Student: How does a nanobody grip a surface where charged carboxylates, which like to stay in water, lie among greasy side chains? That is the problem at this site on a phosphoesterase from Eubacteriales.

The target sequence is: MLRIIVMSDSHKNFDNVLKIVEKHNDADLFLHLGDGEHDFEDVMALYPDKNYDHVCGNCDFYSLAPAFNLIKADGKRIFFTHGHIYHVKFGIKELLYAAQGRGADIVLYGHTHNSYIEYIDGMHVVNPGSCSGMGGSATYAIIDITKAGVVPIIVKL

The starting binder is: QLQLVETGGGLVKPGGSLRLSCVVSGFTVYDYGMAWVRQAPGKELEWVSTIHARFDIIYYEDSVRGRFTISTDNAKNTLYLQMSSLKPEDTAVYYCARIYKNSRSVDRDDGPWGQGTQVTVSS

In silico complex, binder last:
Amino acid sequence: MLRIIVMSDSHKNFDNVLKIVEKHNDADLFLHLGDGEHDFEDVMALYPDKNYDHVCGNCDFYSLAPAFNLIKADGKRIFFTHGHIYHVKFGIKELLYAAQGRGADIVLYGHTHNSYIEYIDGMHVVNPGSCSGMGGSATYAIIDITKAGVVPIIVKL
Amino acid sequence: QLQLVETGGGLVKPGGSLRLSCVVSGFTVYDYGMAWVRQAPGKELEWVSTIHARFDIIYYEDSVRGRFTISTDNAKNTLYLQMSSLKPEDTAVYYCARIYKNSRSVDRDDGPWGQGTQVTVSS
Repeated sequence: MLRIIVMSDSHKNFDNVLKIVEKHNDADLFLHLGDGEHDFEDVMALYPDKNYDHVCGNCDFYSLAPAFNLIKADGKRIFFTHGHIYHVKFGIKELLYAAQGRGADIVLYGHTHNSYIEYIDGMHVVNPGSCSGMGGSATYAIIDITKAGVVPIIVKL
Repeated sequence: QLQLVETGGGLVKPGGSLRLSCVVSGFTVYDYGMAWVRQAPGKELEWVSTIHARFDIIYYEDSVRGRFTISTDNAKNTLYLQMSSLKPEDTAVYYCARIYKNSRSVDRDDGPWGQGTQVTVSS
């Protein structure tokens, strides 16, 4: 089993990013989907022995991170993005088209601050929501890749 | 004890090829982000390429994309940089390092580092 922790839109809430990483200290990979690059980088510096990756959001000024990325974990192709370049606030059809063209098994996006899990056209589509706590609720996602399949879960802080 | 040892540097003419090796002990290259970084005379460290073999992550700096290939041999616990179409601008000491974020940059908190191997491209 391979465990991936997915968070997004931390918007200067370093403490919540830290809580997530500390709670899942043995996870295989931590992903941040944008709008909180400095929060994530500060936690990386505290726990440099863990695996991390991230993409930039529309609020991550001067970021060197790409707007999307594609990785492979235990034979599953994971397309992840903040989603602003695919206009996800107006619907996810553009996002799904881009991910399907790249053969994605798992599609991760943020930006909307709304948690979401759906299986669409052979893809697990997941938005972890915002871990910032603005609006009273903070969420993230756990993606477990098992021999039986991919298991996405939304978790409230 | 964590150790990284670079070899394979040398003098080569423009257009030539070299293969750098980084033999690692104390941790498994498959499980961590690894990078090649270089320093030309009088210049700051410049990130060259990143690999995380477990997650199939590979990045290249723009000036080396298409000419350099980063890879691992997990059975030998070794990181490689195959360099081709070498240019005088590639002259530098090349270091391998473990990195904690799978990024397109070098960070002062990265490491451990190797001692470096000299690559000189000159006619």

Tutor: We can compare each variant with the parent sequence, meaning the best design so far. All structures and outcomes are computed predictions rather than measurements. Numbering runs sequentially along each chain, with no antibody scheme.

Student: Say we change tyrosine 100 to glutamate in the binder's CDR3 loop. Gain, loss, or no real change?

Tutor: A predicted loss. Neither version has a reliable placement on the target, so contacts cannot explain it.

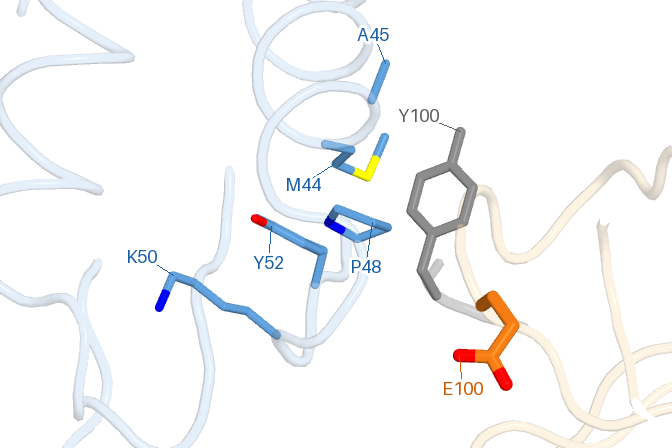
Tyrosine 100 to glutamate near target Met44, Pro48 and Tyr52, with the old side chain gray, the new one orange and target residues blue. Throughout, dashed lines are the polar contacts of just the one model drawn; only those that persist from model to model count as bonds in the text.

Student: Does affinity improve with tyrosine 32 to arginine in CDR1, phenylalanine 55 to valine in CDR2 and serine 105 to tyrosine in CDR3?

Tutor: No, predicted affinity drops. The placement stays uncertain, and no single edit can be blamed.

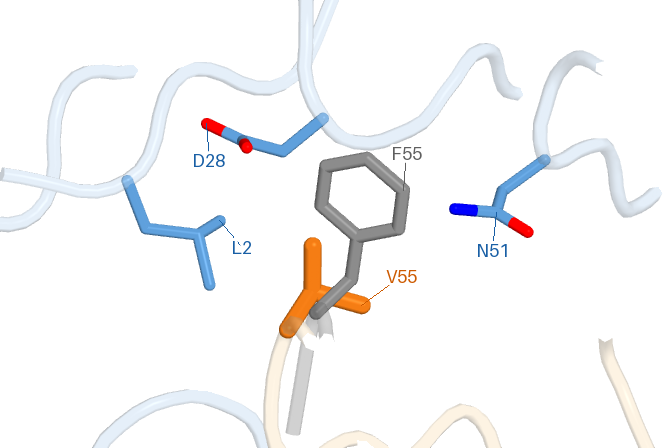
Phenylalanine 55 to valine, superimposed near target Leu2, Asp28 and Asn51.

Student: How would binding shift with just phenylalanine 55 to leucine?

Tutor: It is expected to weaken. Leucine is hydrophobic but lacks the flat ring, which may matter, though neither complex is dependable enough to say.

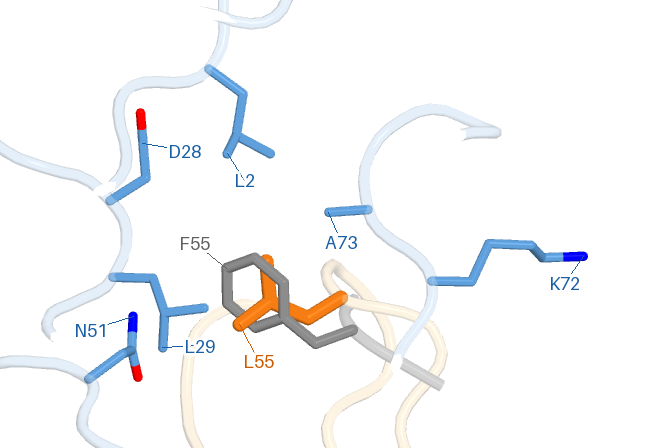
Phenylalanine 55 to leucine beside target Leu2, Leu29 and Ala73.

Student: Say we change tyrosine 100 to valine. Gain or loss?

Tutor: A predicted gain, and this becomes the parent sequence. Val100 makes no consistent target contact, so the cause is unclear.

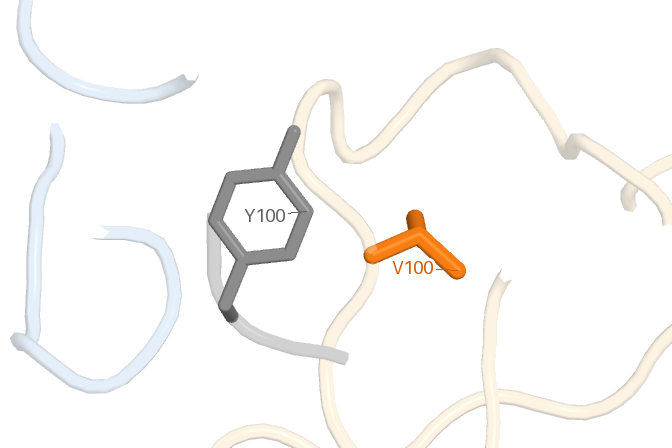
Tyrosine 100 to valine, superimposed, with no target residue close enough to draw.

Student: In this parent sequence, CDR3's Arg98 forms a salt bridge with target Asp49. Does arginine 98 to serine improve affinity?

Tutor: No, modelled affinity drops sharply, and the binder no longer docks convincingly. Short, neutral serine presumably cannot replace the charge pairing.

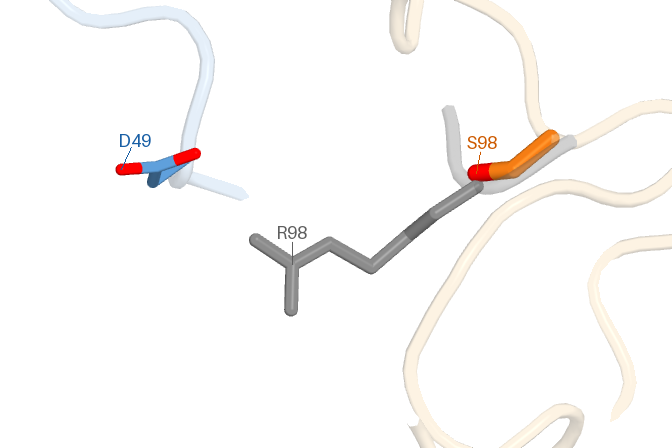
Arginine 98 to serine beside target Asp49.

Student: Lys101 in CDR3 only grazes target Met44 and Ala45. How would binding shift with lysine 101 to glycine?

Tutor: It is predicted to strengthen, so the edit is kept. The Gly101 backbone hydrogen-bonds to the backbone of target Pro48. Dropping a long, little-used side chain probably lets the loop approach more closely.

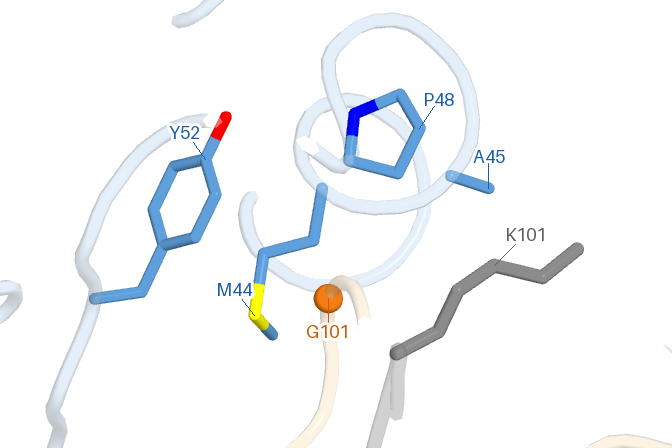
Lysine 101 to glycine near target Met44, Ala45, Pro48 and Tyr52.

Student: Say we combine isoleucine 57 to threonine, serine 103 to histidine and arginine 104 to tyrosine. Ile57 in CDR2 rests against target Asp53 and Ile71. In CDR3, Ser103 brushes that aspartate, while Arg104 forms a salt bridge with it, hydrogen-bonds to target His54 and touches Ala65. Gain or loss?

Tutor: A predicted loss. Thr57 keeps only Ile71, His103 skims Asp53 and His54, and Tyr104 lies against target Ala65 and Pro66. Binder Phe55 and Tyr59 also lose packing against target Asp28 and Asp53, respectively. The missing salt bridge may contribute, but the edits cannot be separated.

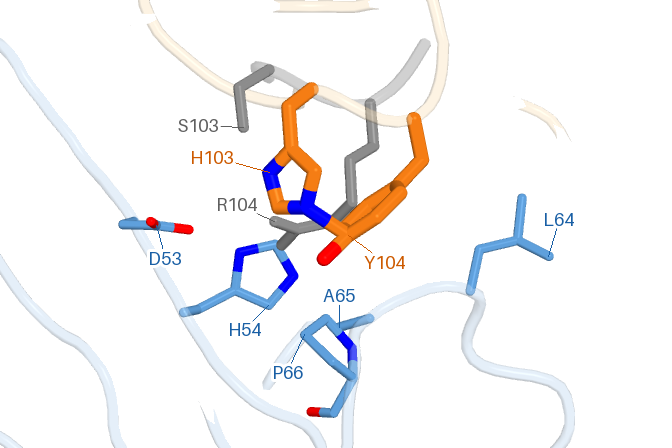
Arginine 104 to tyrosine and serine 103 to histidine near target Asp53, His54, Ala65 and Pro66.

Student: Arg54 in CDR2 makes a salt bridge with target Asp28. Does arginine 54 to leucine improve affinity?

Tutor: No, computed affinity falls steeply, and the placement becomes unreliable. Leucine offers a carboxylate no partner, which suggests that this charge pair anchors the loop.

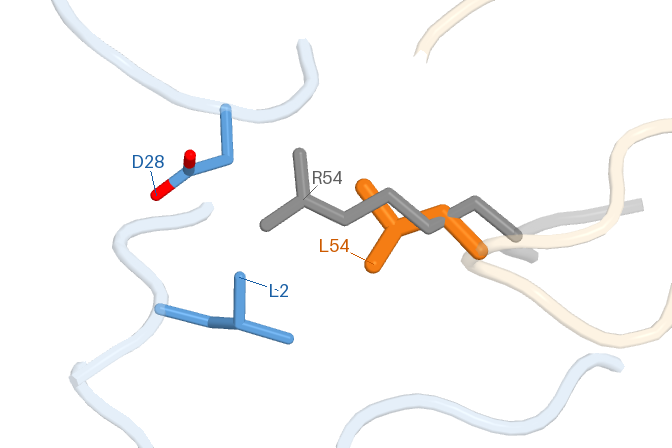
Arginine 54 to leucine beside target Leu2 and Asp28.

Student: Tyr59 in CDR2 hydrogen-bonds to target Asp53 and Asn69 and leans on Asp53 and Pro66. How would binding shift with tyrosine 59 to leucine?

Tutor: It is expected to weaken greatly, with no trustworthy arrangement left. Leucine has neither the hydroxyl for those bonds nor the broad ring, and both may matter.

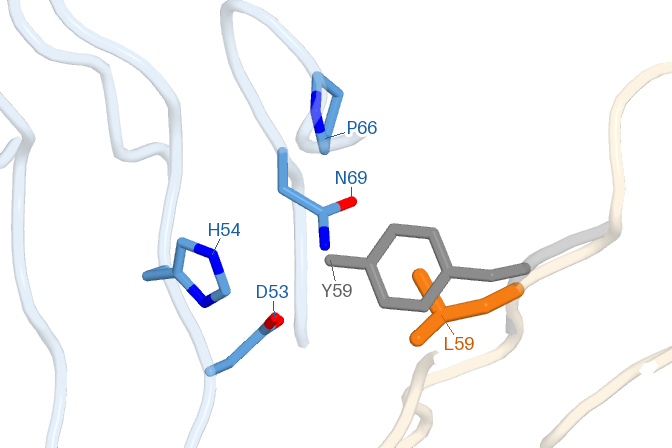
Tyrosine 59 to leucine near target Asp53, Pro66 and Asn69.

Student: Binder Phe55 now nestles among target Asp28, Leu29, Asn51 and Ala73, with a backbone hydrogen bond to Lys72. Say we change phenylalanine 55 to tryptophan. Gain or loss?

Tutor: A large predicted loss, and the docking turns uncertain. Since leucine also does worse, the likely reading is that this niche suits the size and shape of a single ring.

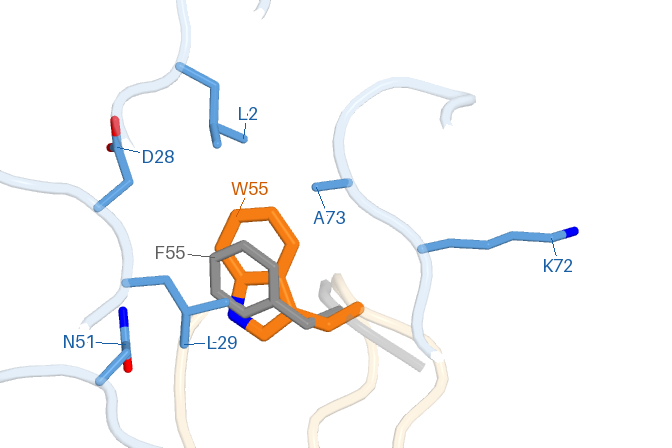
Phenylalanine 55 to tryptophan, superimposed among target Asp28, Leu29, Asn51 and Ala73.

Student: Binder Val100 now sits against target Pro48. Does valine 100 to arginine improve affinity?

Tutor: Yes, predicted affinity improves, and Arg100 joins the parent sequence. It still touches Pro48. Binder Asn102 gains contact with target Met44, while Arg104 loses its bond to the target's His54 backbone. Positive charge near target Asp49 plausibly helps, although no salt bridge appears in this model.

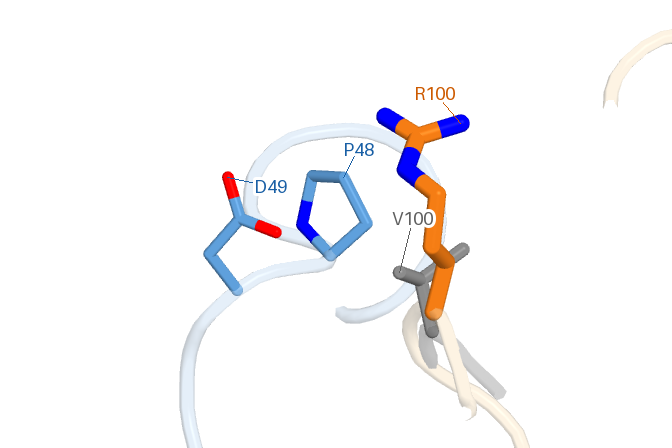
Valine 100 to arginine beside target Pro48 and Asp49.

Student: Binder Arg104 now hydrogen-bonds to the backbone of target Leu64. How would binding shift with arginine 104 to glycine?

Tutor: It is predicted to weaken greatly. Gly104 has no lasting contact, and the binder shifts: its Arg54 trades target Asp28 for Asp74, and its His52 loses a hydrogen bond to target Asn51. The long arginine may brace the whole orientation.

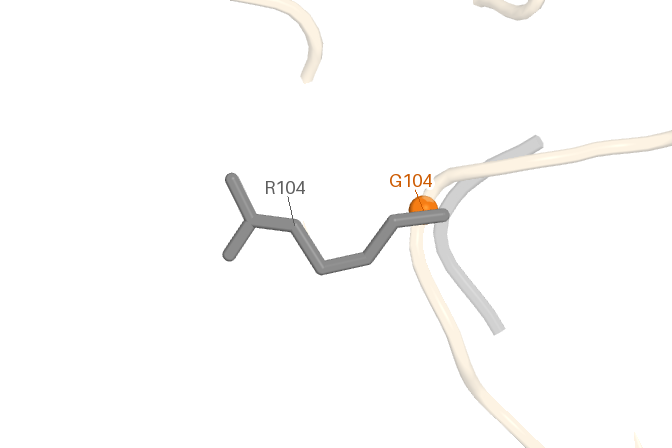
Arginine 104 to glycine, superimposed, with no target residue near enough to draw.

Student: Binder Arg100 rests on target Pro48. Say we change arginine 100 to lysine. Gain, loss, or no real change?

Tutor: No real change is predicted, so arginine stays. Lys100 lies against target Asp49, and the binder shifts, losing some CDR2 contacts while its Asn102 bonds to the target's Tyr52 backbone. Keeping the positive charge may be what counts.

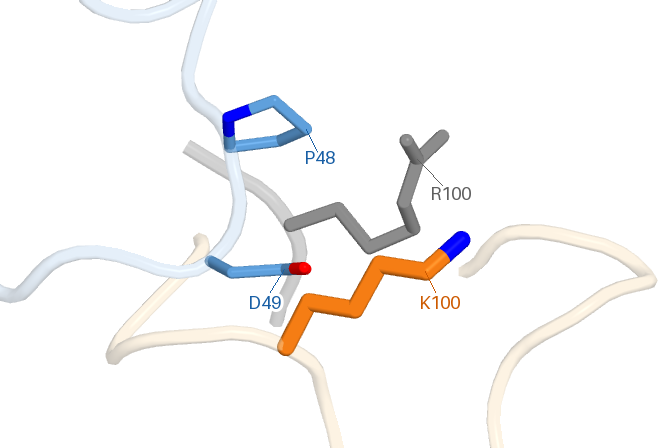
Arginine 100 to lysine beside target Pro48 and Asp49.

Student: At that same Pro48 contact, does arginine 100 to phenylalanine improve affinity?

Tutor: No, modelled affinity drops. Phe100 meets target Asp49, and binder Asn102 loses target Met44. A neutral ring is probably a poorer neighbor for the carboxylate.

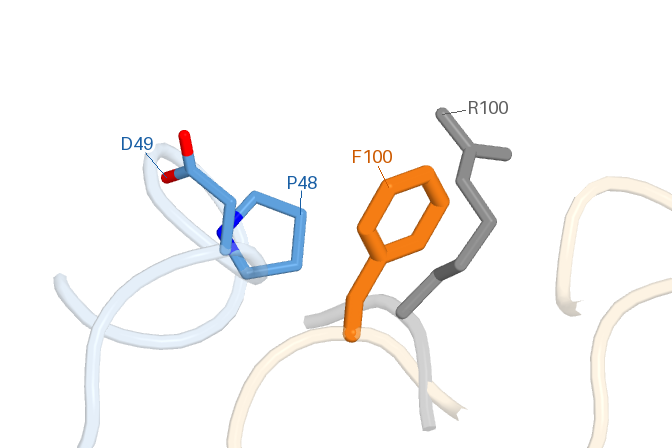
Arginine 100 to phenylalanine, superimposed beside target Pro48 and Asp49.

Student: How would binding shift with arginine 54 to asparagine, phenylalanine 55 to glutamine and tyrosine 59 to tryptophan? On the target, the old residues hold Asp28, the niche around Leu2 and Leu29, and Asp53 with Asn69, respectively.

Tutor: It is expected to weaken severely, with no credible docking. Each position also suffers when edited alone, so disturbing several anchors is a likely cause, though their shares are unknown.

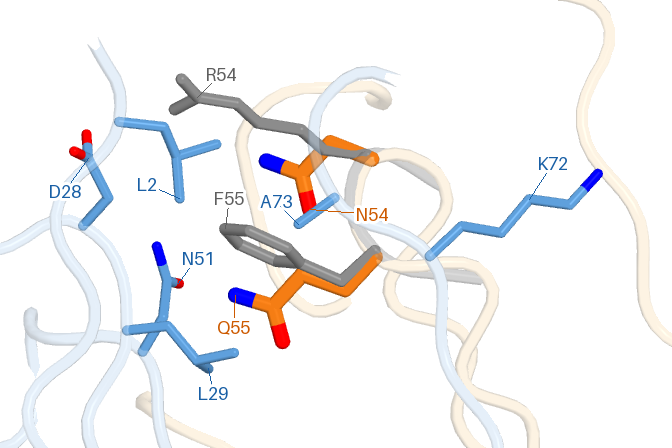
Phenylalanine 55 to glutamine and arginine 54 to asparagine, superimposed near target Leu2, Asp28 and Leu29.

Student: Say we change arginine 100 to isoleucine, where the binder meets target Pro48. Gain or loss?

Tutor: A large predicted loss. Ile100 still touches Pro48, but binder Gly101 loses its backbone bond there and Asn102 leaves target Met44. New contacts elsewhere do not compensate. Losing both the charge and that bond may explain the size of the drop.

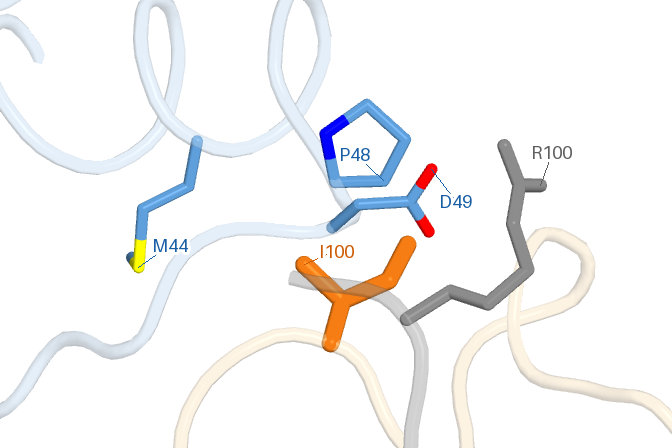
Arginine 100 to isoleucine near target Met44, Pro48 and Asp49.

Student: Does arginine 100 to aspartate, again beside target Pro48, improve affinity?

Tutor: No, computed affinity drops sharply. Asp100 presses against target Asp49, and the binder shifts, losing its His52 hydrogen bond and Tyr59 packing. Repulsion between like charges is the probable cause, consistent with glutamate's poor showing here.

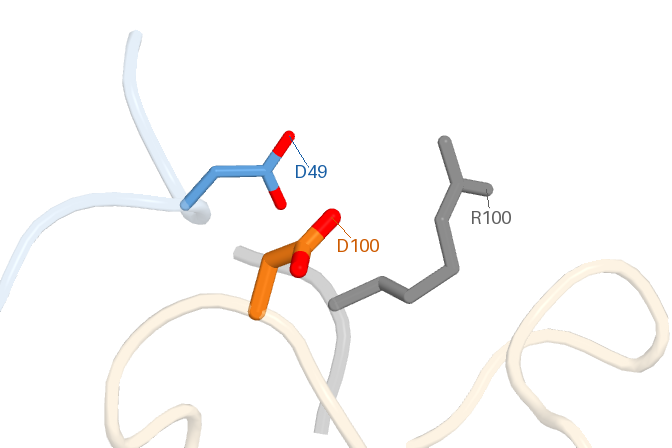
Arginine 100 to aspartate, superimposed beside target Asp49.

Student: How would binding shift with threonine 28 to asparagine in CDR1, plus serine 103 to leucine and serine 105 to glycine in CDR3? Ser103 just brushes target Asp53, and the others have no regular contact.

Tutor: It is predicted to strengthen, and all three edits are kept. Leu103 grazes target Tyr52, Asn28 and Gly105 make no steady contact, and binder Asn102 loses target Met44. These contacts do not explain the gain, and no single edit can take the credit.

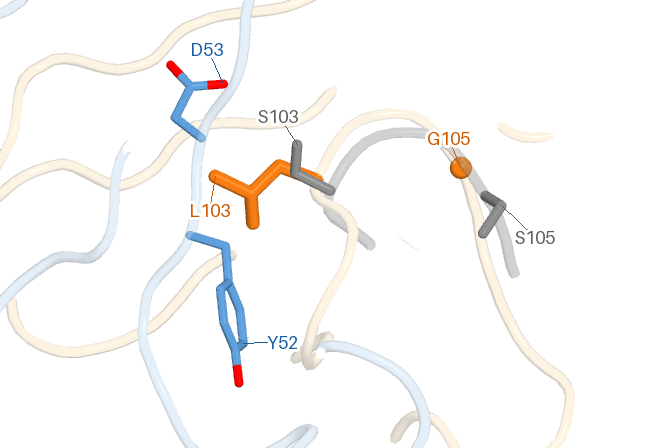
Serine 103 to leucine and serine 105 to glycine near target Tyr52 and Asp53.

Student: Which design comes out best overall?

Tutor: That last variant, carrying Asn28, Arg100, Gly101, Leu103 and Gly105. It ranks far above the start, and its interface is predicted with confidence.

Its sequence is: QLQLVETGGGLVKPGGSLRLSCVVSGFNVYDYGMAWVRQAPGKELEWVSTIHARFDIIYYEDSVRGRFTISTDNAKNTLYLQMSSLKPEDTAVYYCARIRGNLRGVDRDDGPWGQGTQVTVSS

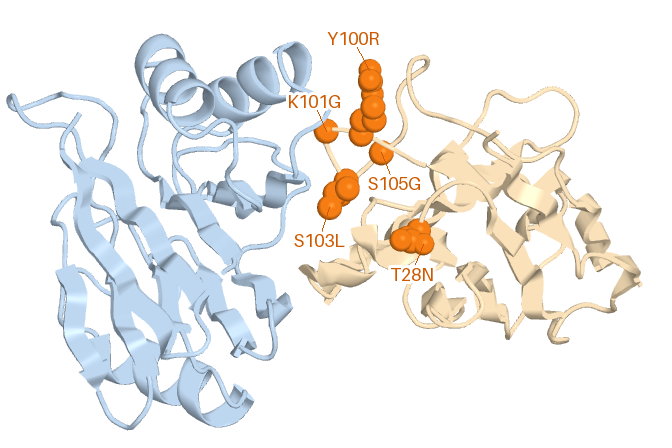
The whole final complex, with the target pale blue, the binder pale orange and side chains that differ from the start as orange spheres.

Student: So what does this target want from a binder?

Tutor: The predictions favor a CDR2 that matches the target's mixed chemistry. Binder Arg54 pairs with target Asp28, and Phe55 sets a single ring among Leu2, Leu29 and Ala73 while bonding to the Lys72 backbone. Binder His52 hydrogen-bonds to target Asn51, Ile57 covers Asp53 and Ile71, and Tyr59 bonds to Asp53 and Asn69.

In CDR3, they favor a positive side chain at 100, where arginine forms a salt bridge with target Asp49 in the final model. They also favor glycine at 101, bonded to the target's Pro48 backbone, and arginine at 104, lying along target Leu64 to Pro66. Binder Arg98 is worth keeping, though it is not among the final contacts.

They argue against acidic or hydrophobic replacements for Arg100, against resizing Phe55, and against stripping the polar groups from binder Arg54, Tyr59, Arg98 or Arg104.